User: What chemical problem does this site on the DUF2513 domain-containing protein from the Rhizobium/Agrobacterium group pose for a nanobody?

Expert: It mixes acidic loops with hydrophobic and aromatic side chains on neighbouring strands and a helix. A binder has to cover the greasy parts while giving nearby charges and backbone groups suitable partners. The structures and binding changes described here are all computed, with none measured.

User: Here is the target: MKTQDSPENWREIGSQVMRDLLLQIEKFDQGYGGDIEIETGDHEPQVVAEHLRLLLEARLIEGDAVPDDEYAFDHILPTRLTWSGHDFLETVRDPEIWKKTKEGALSARGFTLDLMQDLAKGFIKKQIEERTGIAL

And the starting nanobody: EVQLVESGGGLVQAGGSLRLSCAASGSISSSFLLRWYRQAPGKQRELVASIFINGLKFYVDSVKGRFTISRDNAENTLYLQMNSLKPEDTAVYYCWDRPSRRTKDEYWGQGTQVTVSS

The two are predicted to dock like this:
């Protein structure tokens, strides 16, 4: 039986959508003036569009917000990742770091970008210390 | 000026499929926004599907899962694949092109009739 998305389910799905979008934008960041093609995968297009807006508001991406009379929201046409967007993506690029970061955010009942970045940086530091023996 | 010509309409039994094509005189590969609209007899024209230059696609609820909008840049053609057709899909279908996000210029095709018999 399909259930309506719970707050925890929605936030986990949303965090995955945001990471997927950042990866796509990075992959197609070919330079200024080009438009980046966005794949929705298994996600609803409106959910993808809403998360592009969130990424723009959080200053992780740059792009144009274009109004459209047919929809209640502006359409976001991403053009590139910002410096902060690249920095965030680097902290969560490793799938194991990403998994632990999501688990930590669920335990804290919070999915802010600051919390997720702090958790990811902590897990990265721990991983480096394990691999190199160098205390950071 | 962009000219748009729809084709592929016709009569089909309920449950059947049709693929509409919209050929453009200008390049649609760089068009900011492409759409299909439809107008049933005695009703207002309504949006069916949209595809943005970045590839995002939107559909009205009544056609989700049954219709697919796409474009073929090599053929310079916008498509609407319509599956599981219902009598309520009977309408004149129009393609629509907004070539630039910086202007509100828009262009309409003349329409193609789709009739779905019960």

With residues numbered sequentially along each chain, not by an antibody scheme, what does F58→D do?

Expert: The binder's F58, in CDR2, lies against target P45, A49, Y71, F73 and H75. With aspartate the design ranks lower and has no reliable placement on the target. A small charged group is probably a poor substitute for a ring in this largely nonpolar patch. The starting design remains the current lead.

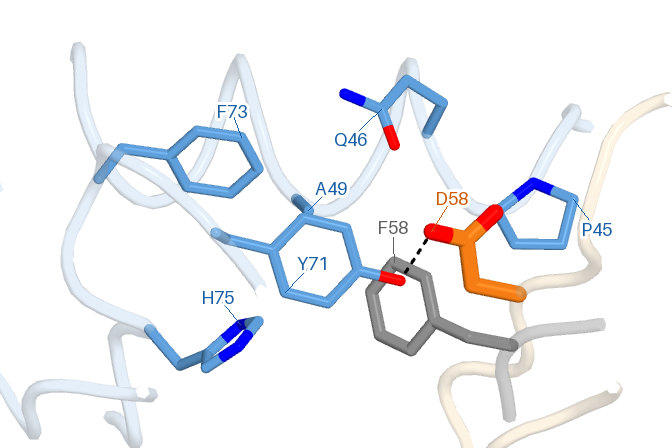
F58→D near target P45, Y71, F73 and H75, with the old side chain gray, the new one orange and target residues blue. Each close-up shows one of several predicted models, with close polar atoms joined by dashes; the text goes by what most predictions agree on, which may be fewer bonds.

User: What about L56→I, also in CDR2?

Expert: The leucine touches target I38 and V48. Predicted affinity increases, and this becomes the current lead. Isoleucine meets target I38 and T40, while the binder's R98 gains a hydrogen bond to the backbone of target P67. Branching nearer the backbone may seat the loop better, though the gain could also come from that distant bond.

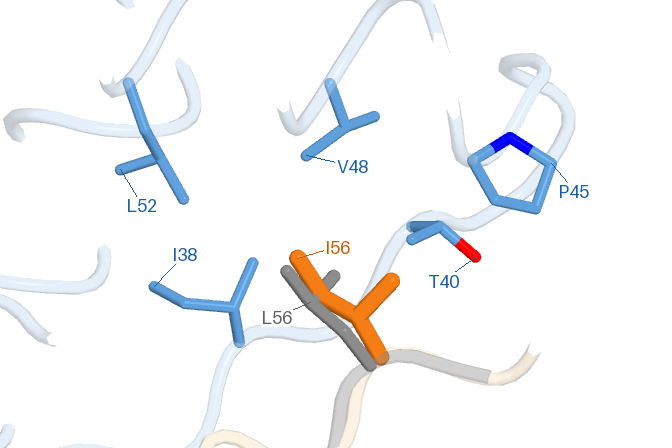
L56→I beside target I38, T40 and V48.

User: And the opposite exchange, I53→L?

Expert: I53 in CDR2 rests against target D35 and L77. The leucine version is predicted to bind much worse and is not kept. Its position on the target is uncertain. Since size and hydrophobicity hardly change, the shape of isoleucine seems to matter.

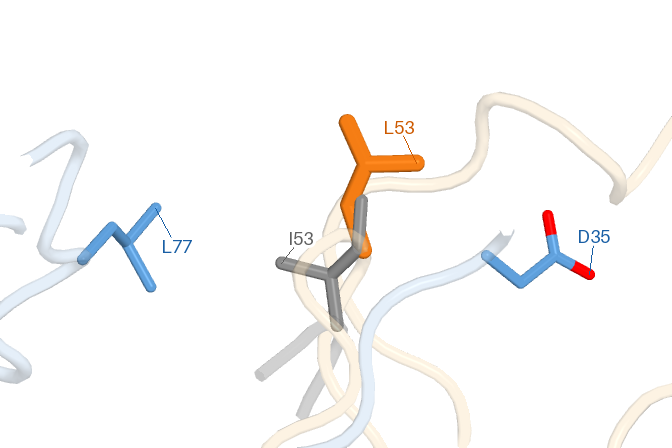
I53→L beside target D35 and L77.

User: What happens with S50→A?

Expert: In the current lead, this CDR2 serine only grazes target Y71. Alanine ranks far lower, with no dependable binding geometry, so serine stays. So light a contact hardly explains the drop, although the hydroxyl bonds to target Y71 in the starting design and may be needed for that.

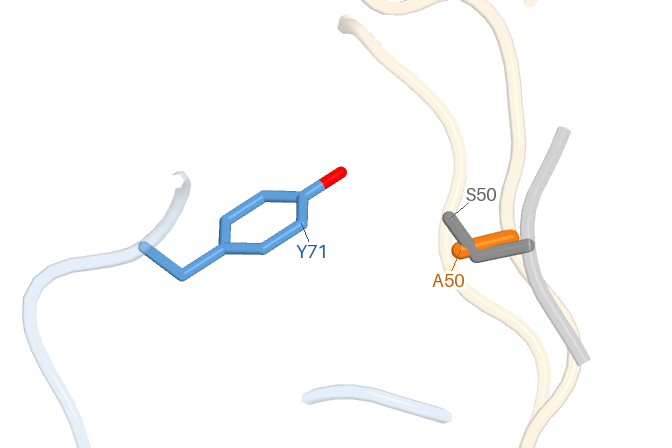
S50→A near target Y71.

User: How does F58→I fare?

Expert: The phenylalanine now contacts target P45, Q46, Y71 and F73. This replacement is expected to reduce affinity and is dropped. No clear bound arrangement emerges. Isoleucine is hydrophobic too, so the patch probably calls for the breadth of a flat ring.

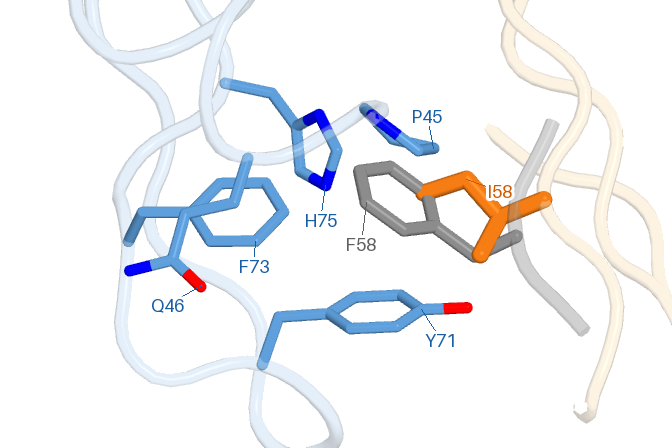
F58→I among target P45, Q46, Y71 and F73.

User: And F58→D, this time with I56 in place?

Expert: It removes the same ring from target P45, Q46, Y71 and F73. Predicted affinity again decreases, and F58 stays. The complex is still poorly defined, suggesting that I56 cannot make up for the lost aromatic surface.

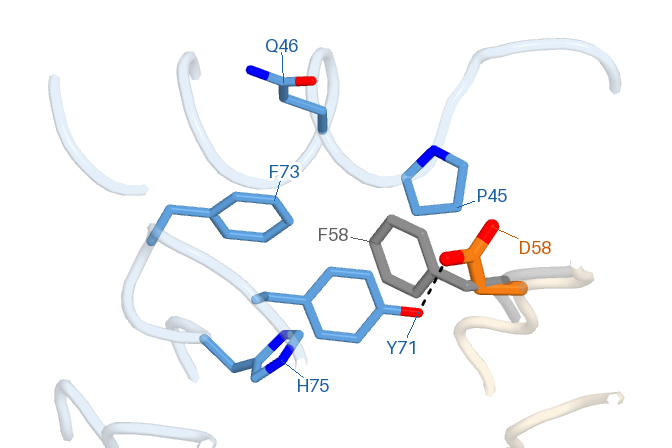
F58→D among target P45, Q46, Y71 and F73.

User: What does G55→W do?

Expert: G55, in CDR2, just brushes target E37 and I38. Tryptophan ranks much lower and is set aside. The prediction cannot place this variant with any certainty. The indole may crowd the target, or the loop may need a backbone conformation that glycine adopts most easily.

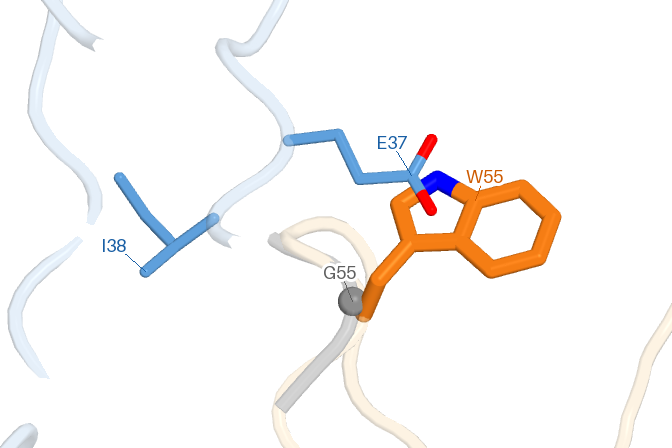
G55→W laid onto the earlier design's pose, near target E37 and I38.

User: How about its neighbour, N54→K?

Expert: The binder's N54 forms a backbone-to-backbone hydrogen bond with target I38, bonds to the backbone of target I76 and touches target L77. Lysine is expected to reduce affinity sharply, so asparagine stays. There is no trustworthy pose to inspect, but a long cation is unlikely to reproduce a short amide's bond to the backbone.

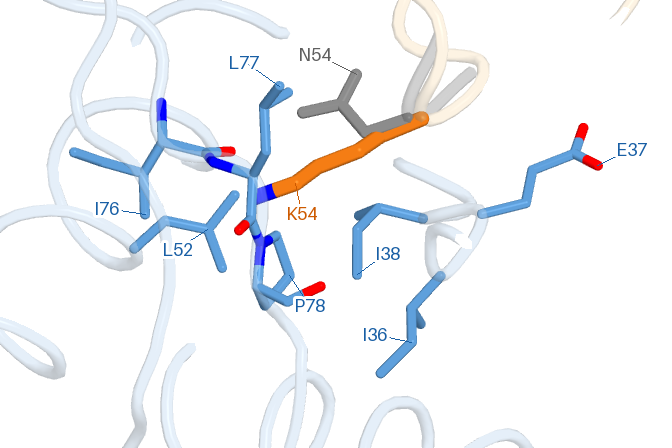
N54→K laid onto the earlier design's pose, near target I38, I76 and L77.

User: What comes of G55→Y?

Expert: The glycine has only its faint contact with target E37 and I38. With tyrosine, the design is predicted to bind far worse and is discarded. Its docking is unresolved, as with tryptophan, which fits a position with little room or flexibility to spare.

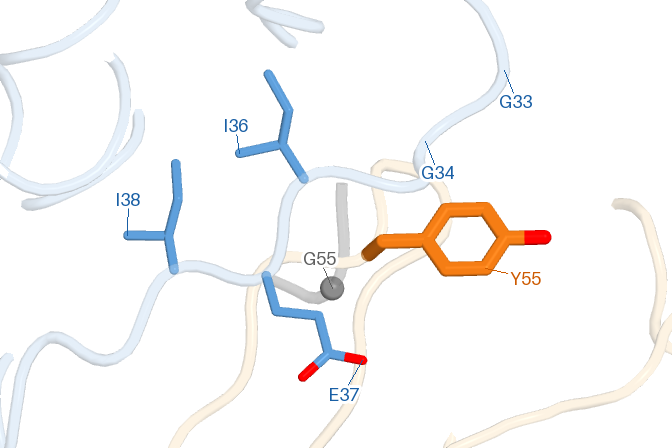
G55→Y near target I36, E37 and I38.

User: And G55→R?

Expert: Starting from that same light touch on target E37 and I38, predicted affinity decreases, though less than with the aromatics. The arginine lies along target E37 and forms a salt bridge with it. That pairing may partly offset the cost of losing glycine, but the current lead keeps G55.

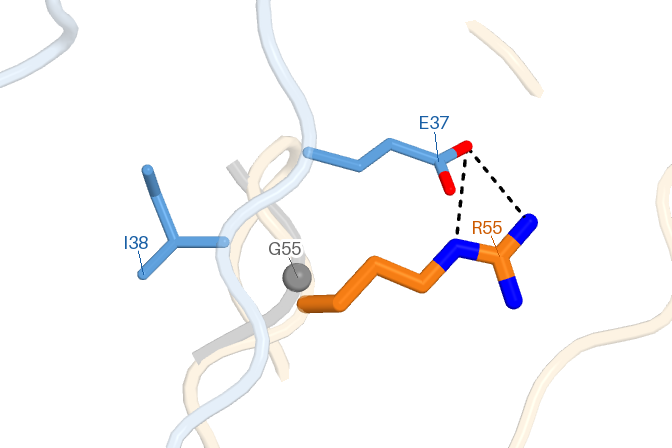
G55→R beside target E37 and I38.

User: What does R98→F do in CDR3?

Expert: R98 donates a hydrogen bond to the backbone of target P67. The replacement ranks far lower and is not carried forward. No convincing complex is predicted. A phenyl ring cannot make that bond, and losing a positive charge near an acidic loop may add to the cost.

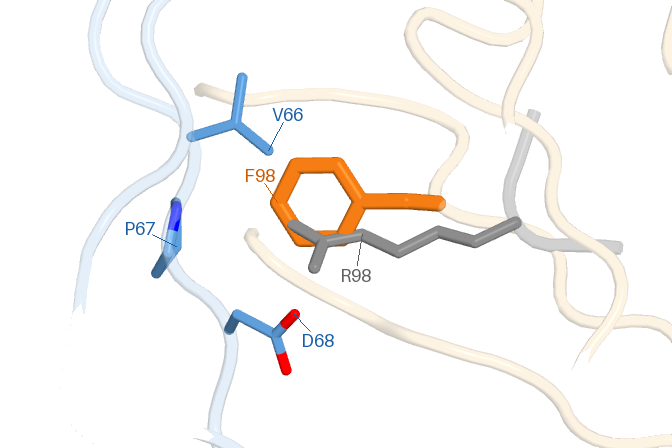
R98→F near target V66, P67 and D68.

User: What about F32→I in CDR1?

Expert: F32 sits against target V66 and L77. The design is predicted to bind better and becomes the current lead, carrying I32 and I56. Isoleucine keeps the V66 contact. The binder's F52 now reaches target V66 and I76, and its L47 reaches target Y71, while its N54 loses target L77 and its R101 loses target V66 and L77. A slimmer side chain perhaps lets the neighbours settle more favorably.

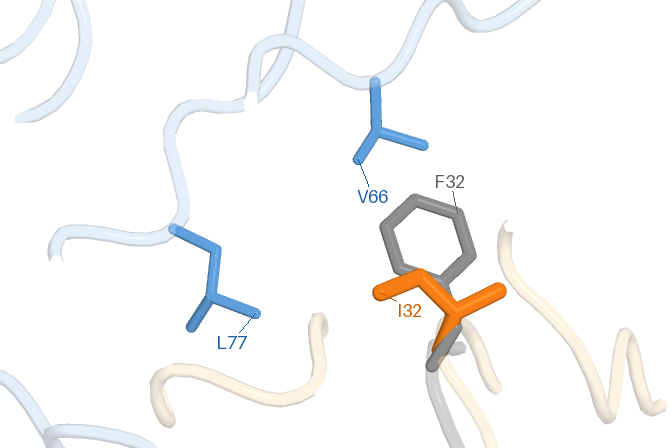
F32→I beside target V66 and L77.

User: How does G55→R behave with I32 present?

Expert: The glycine still only skims target E37 and I38. Arginine ranks lower here too, so G55 remains. The salt bridge to target E37 forms again and the binder's N54 regains target L77, but its F52 loses target V66, I76 and L77. The new charge pair seems to come at the expense of the loop's fit.

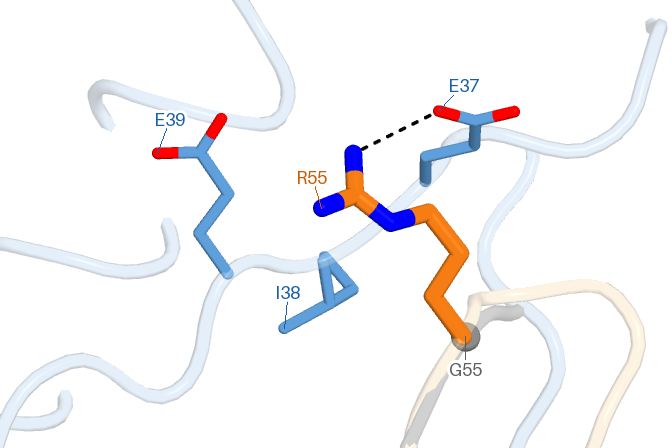
G55→R near target E37, I38 and E39.

User: What is the effect of F52→I?

Expert: This CDR2 ring contacts target V66, H75, I76 and L77. The replacement is expected to enhance affinity and joins I32 and I56 in the current lead. Isoleucine itself keeps only the H75 contact. Elsewhere in the binder, S50 hydrogen-bonds to target Y71, N54 touches target L77 and I56 reaches target V48, while N54 and I56 lose side-chain packing with target I38 and F58 loses target A49. Less bulk may allow a better overall fit of CDR2, though these mixed changes do not settle the reason.

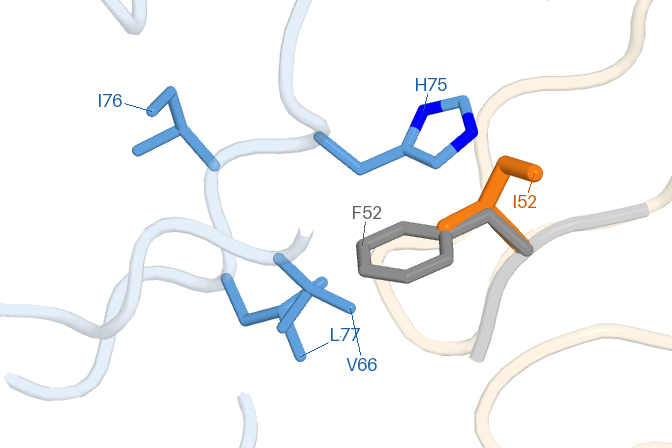
F52→I near target V66, H75, I76 and L77.

User: And N54→M?

Expert: The asparagine bonds to the backbones of target I38 and I76 and rests on target L77. Predicted affinity decreases steeply, and N54 is retained. Methionine preserves the backbone bond with I38 and touches target I38, L77 and P78, but the bond to I76 disappears. So do the binder's S50 bond to target Y71 and its I53 contact with target D35. Together with the lysine result, this suggests that the short amide anchors the loop in a way longer side chains cannot.

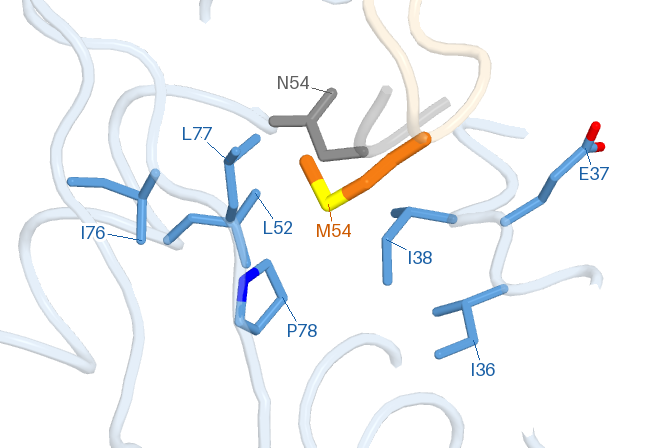
N54→M among target I38, I76, L77 and P78.

User: What happens with S50→Y?

Expert: The serine now hydrogen-bonds to target Y71. Tyrosine is predicted to bind worse, so the current lead stands. It bonds to target D68 instead and leans on target H75. Given the alanine result as well, the position appears to suit a small hydroxyl within reach of target Y71.

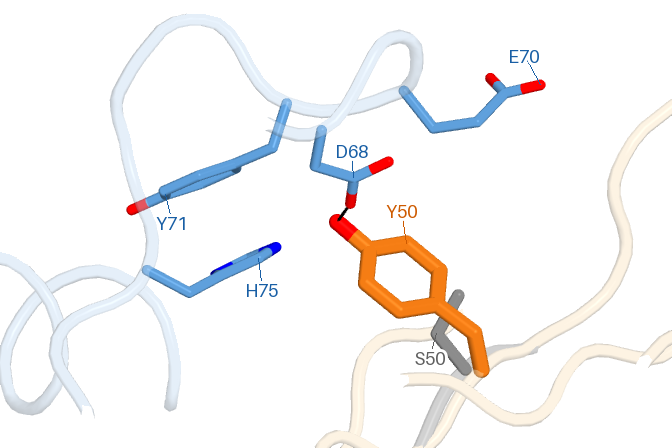
S50→Y near target D68, Y71 and H75.

User: How does F58→Y compare?

Expert: F58 is in contact with target P45, Q46, Y71 and F73. Predicted affinity is essentially unchanged, and phenylalanine stays. Tyrosine touches the same residues. With aspartate and isoleucine both ranking lower, the ring looks like the important feature, and the hydroxyl adds no evident benefit.

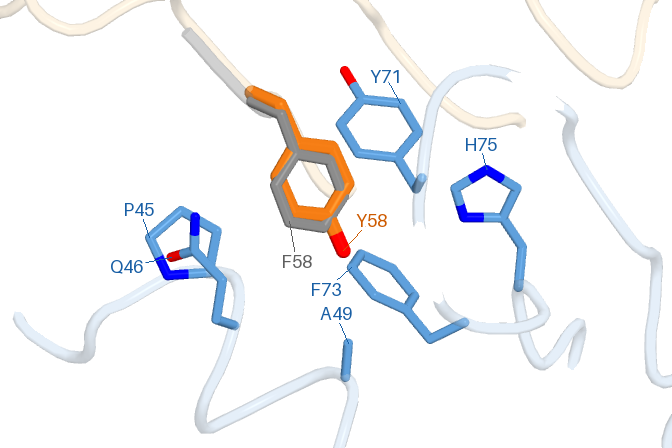
F58→Y among target P45, Q46, Y71 and F73.

User: And I32→M?

Expert: In the current lead, I32 makes only slight contact with target V66 and L77. Methionine ranks about the same and is not adopted. It reaches target V66, H75 and L77, and the binder's R101 regains target V66 and L77. However, the binder's L33 loses target H75, its S50 loses the bond to target Y71 and its I56 loses target V48. The gains and losses plausibly cancel.

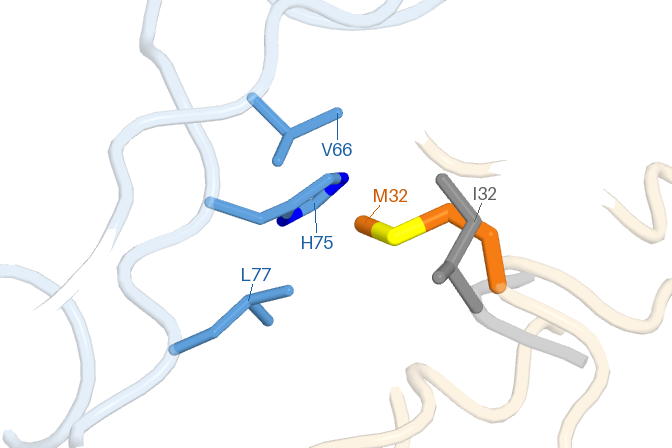
I32→M near target V66, H75 and L77.

User: Which design comes out best overall?

Expert: The one carrying F32→I/F52→I/L56→I. It is predicted to bind far better than the starting nanobody, and its modelled interface is well defined.

Its sequence is: EVQLVESGGGLVQAGGSLRLSCAASGSISSSILLRWYRQAPGKQRELVASIIINGIKFYVDSVKGRFTISRDNAENTLYLQMNSLKPEDTAVYYCWDRPSRRTKDEYWGQGTQVTVSS

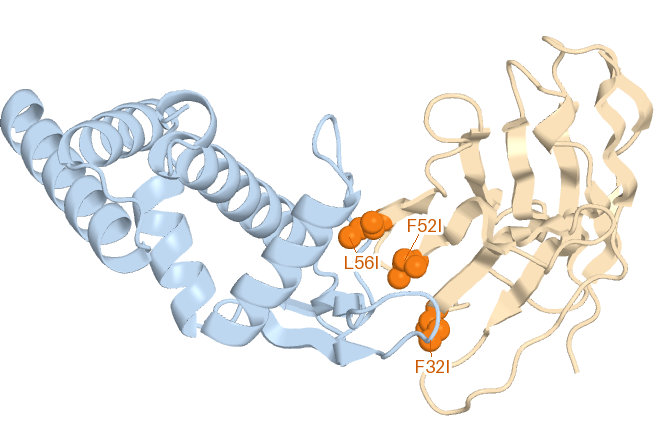
The final complex, with the target pale blue, the binder pale orange and the side chains changed by F32→I/F52→I/L56→I as orange spheres.

User: So what does this target want from a binder?

Expert: The predictions favor an interface centred on CDR2, with closely fitted side chains. Binder position 58 needs an aromatic ring, F or Y, against target P45, Q46, Y71 and F73. Position 54 favors asparagine, bonded to the backbones of target I38 and I76, followed by glycine at 55. Position 50 favors serine facing target Y71. Isoleucine suits position 52 against target H75, position 53 against target D35 and L77, and position 56 against target T40, P45, V48 and A49. At position 32 in CDR1, isoleucine and methionine do about equally well.

Around this core, the binder's R98 bonds to the backbone of target P67. Its R35 pairs with target D68, its R71 with target E37 and its R101 with target D35 and D64, while its Y37 bonds to target E70. Of these polar residues only R98 is varied, so the importance of the others is inferred from their contacts.

The predictions argue against phenylalanine at binder positions 32, 52 and 98, leucine at 53 and 56, alanine or tyrosine at 50, long side chains at 54, bulk at 55 and loss of the ring at 58. They also caution against judging a replacement by its own contacts, since a new salt bridge or extra hydrophobic packing can accompany lower predicted affinity, while a smaller side chain can improve it.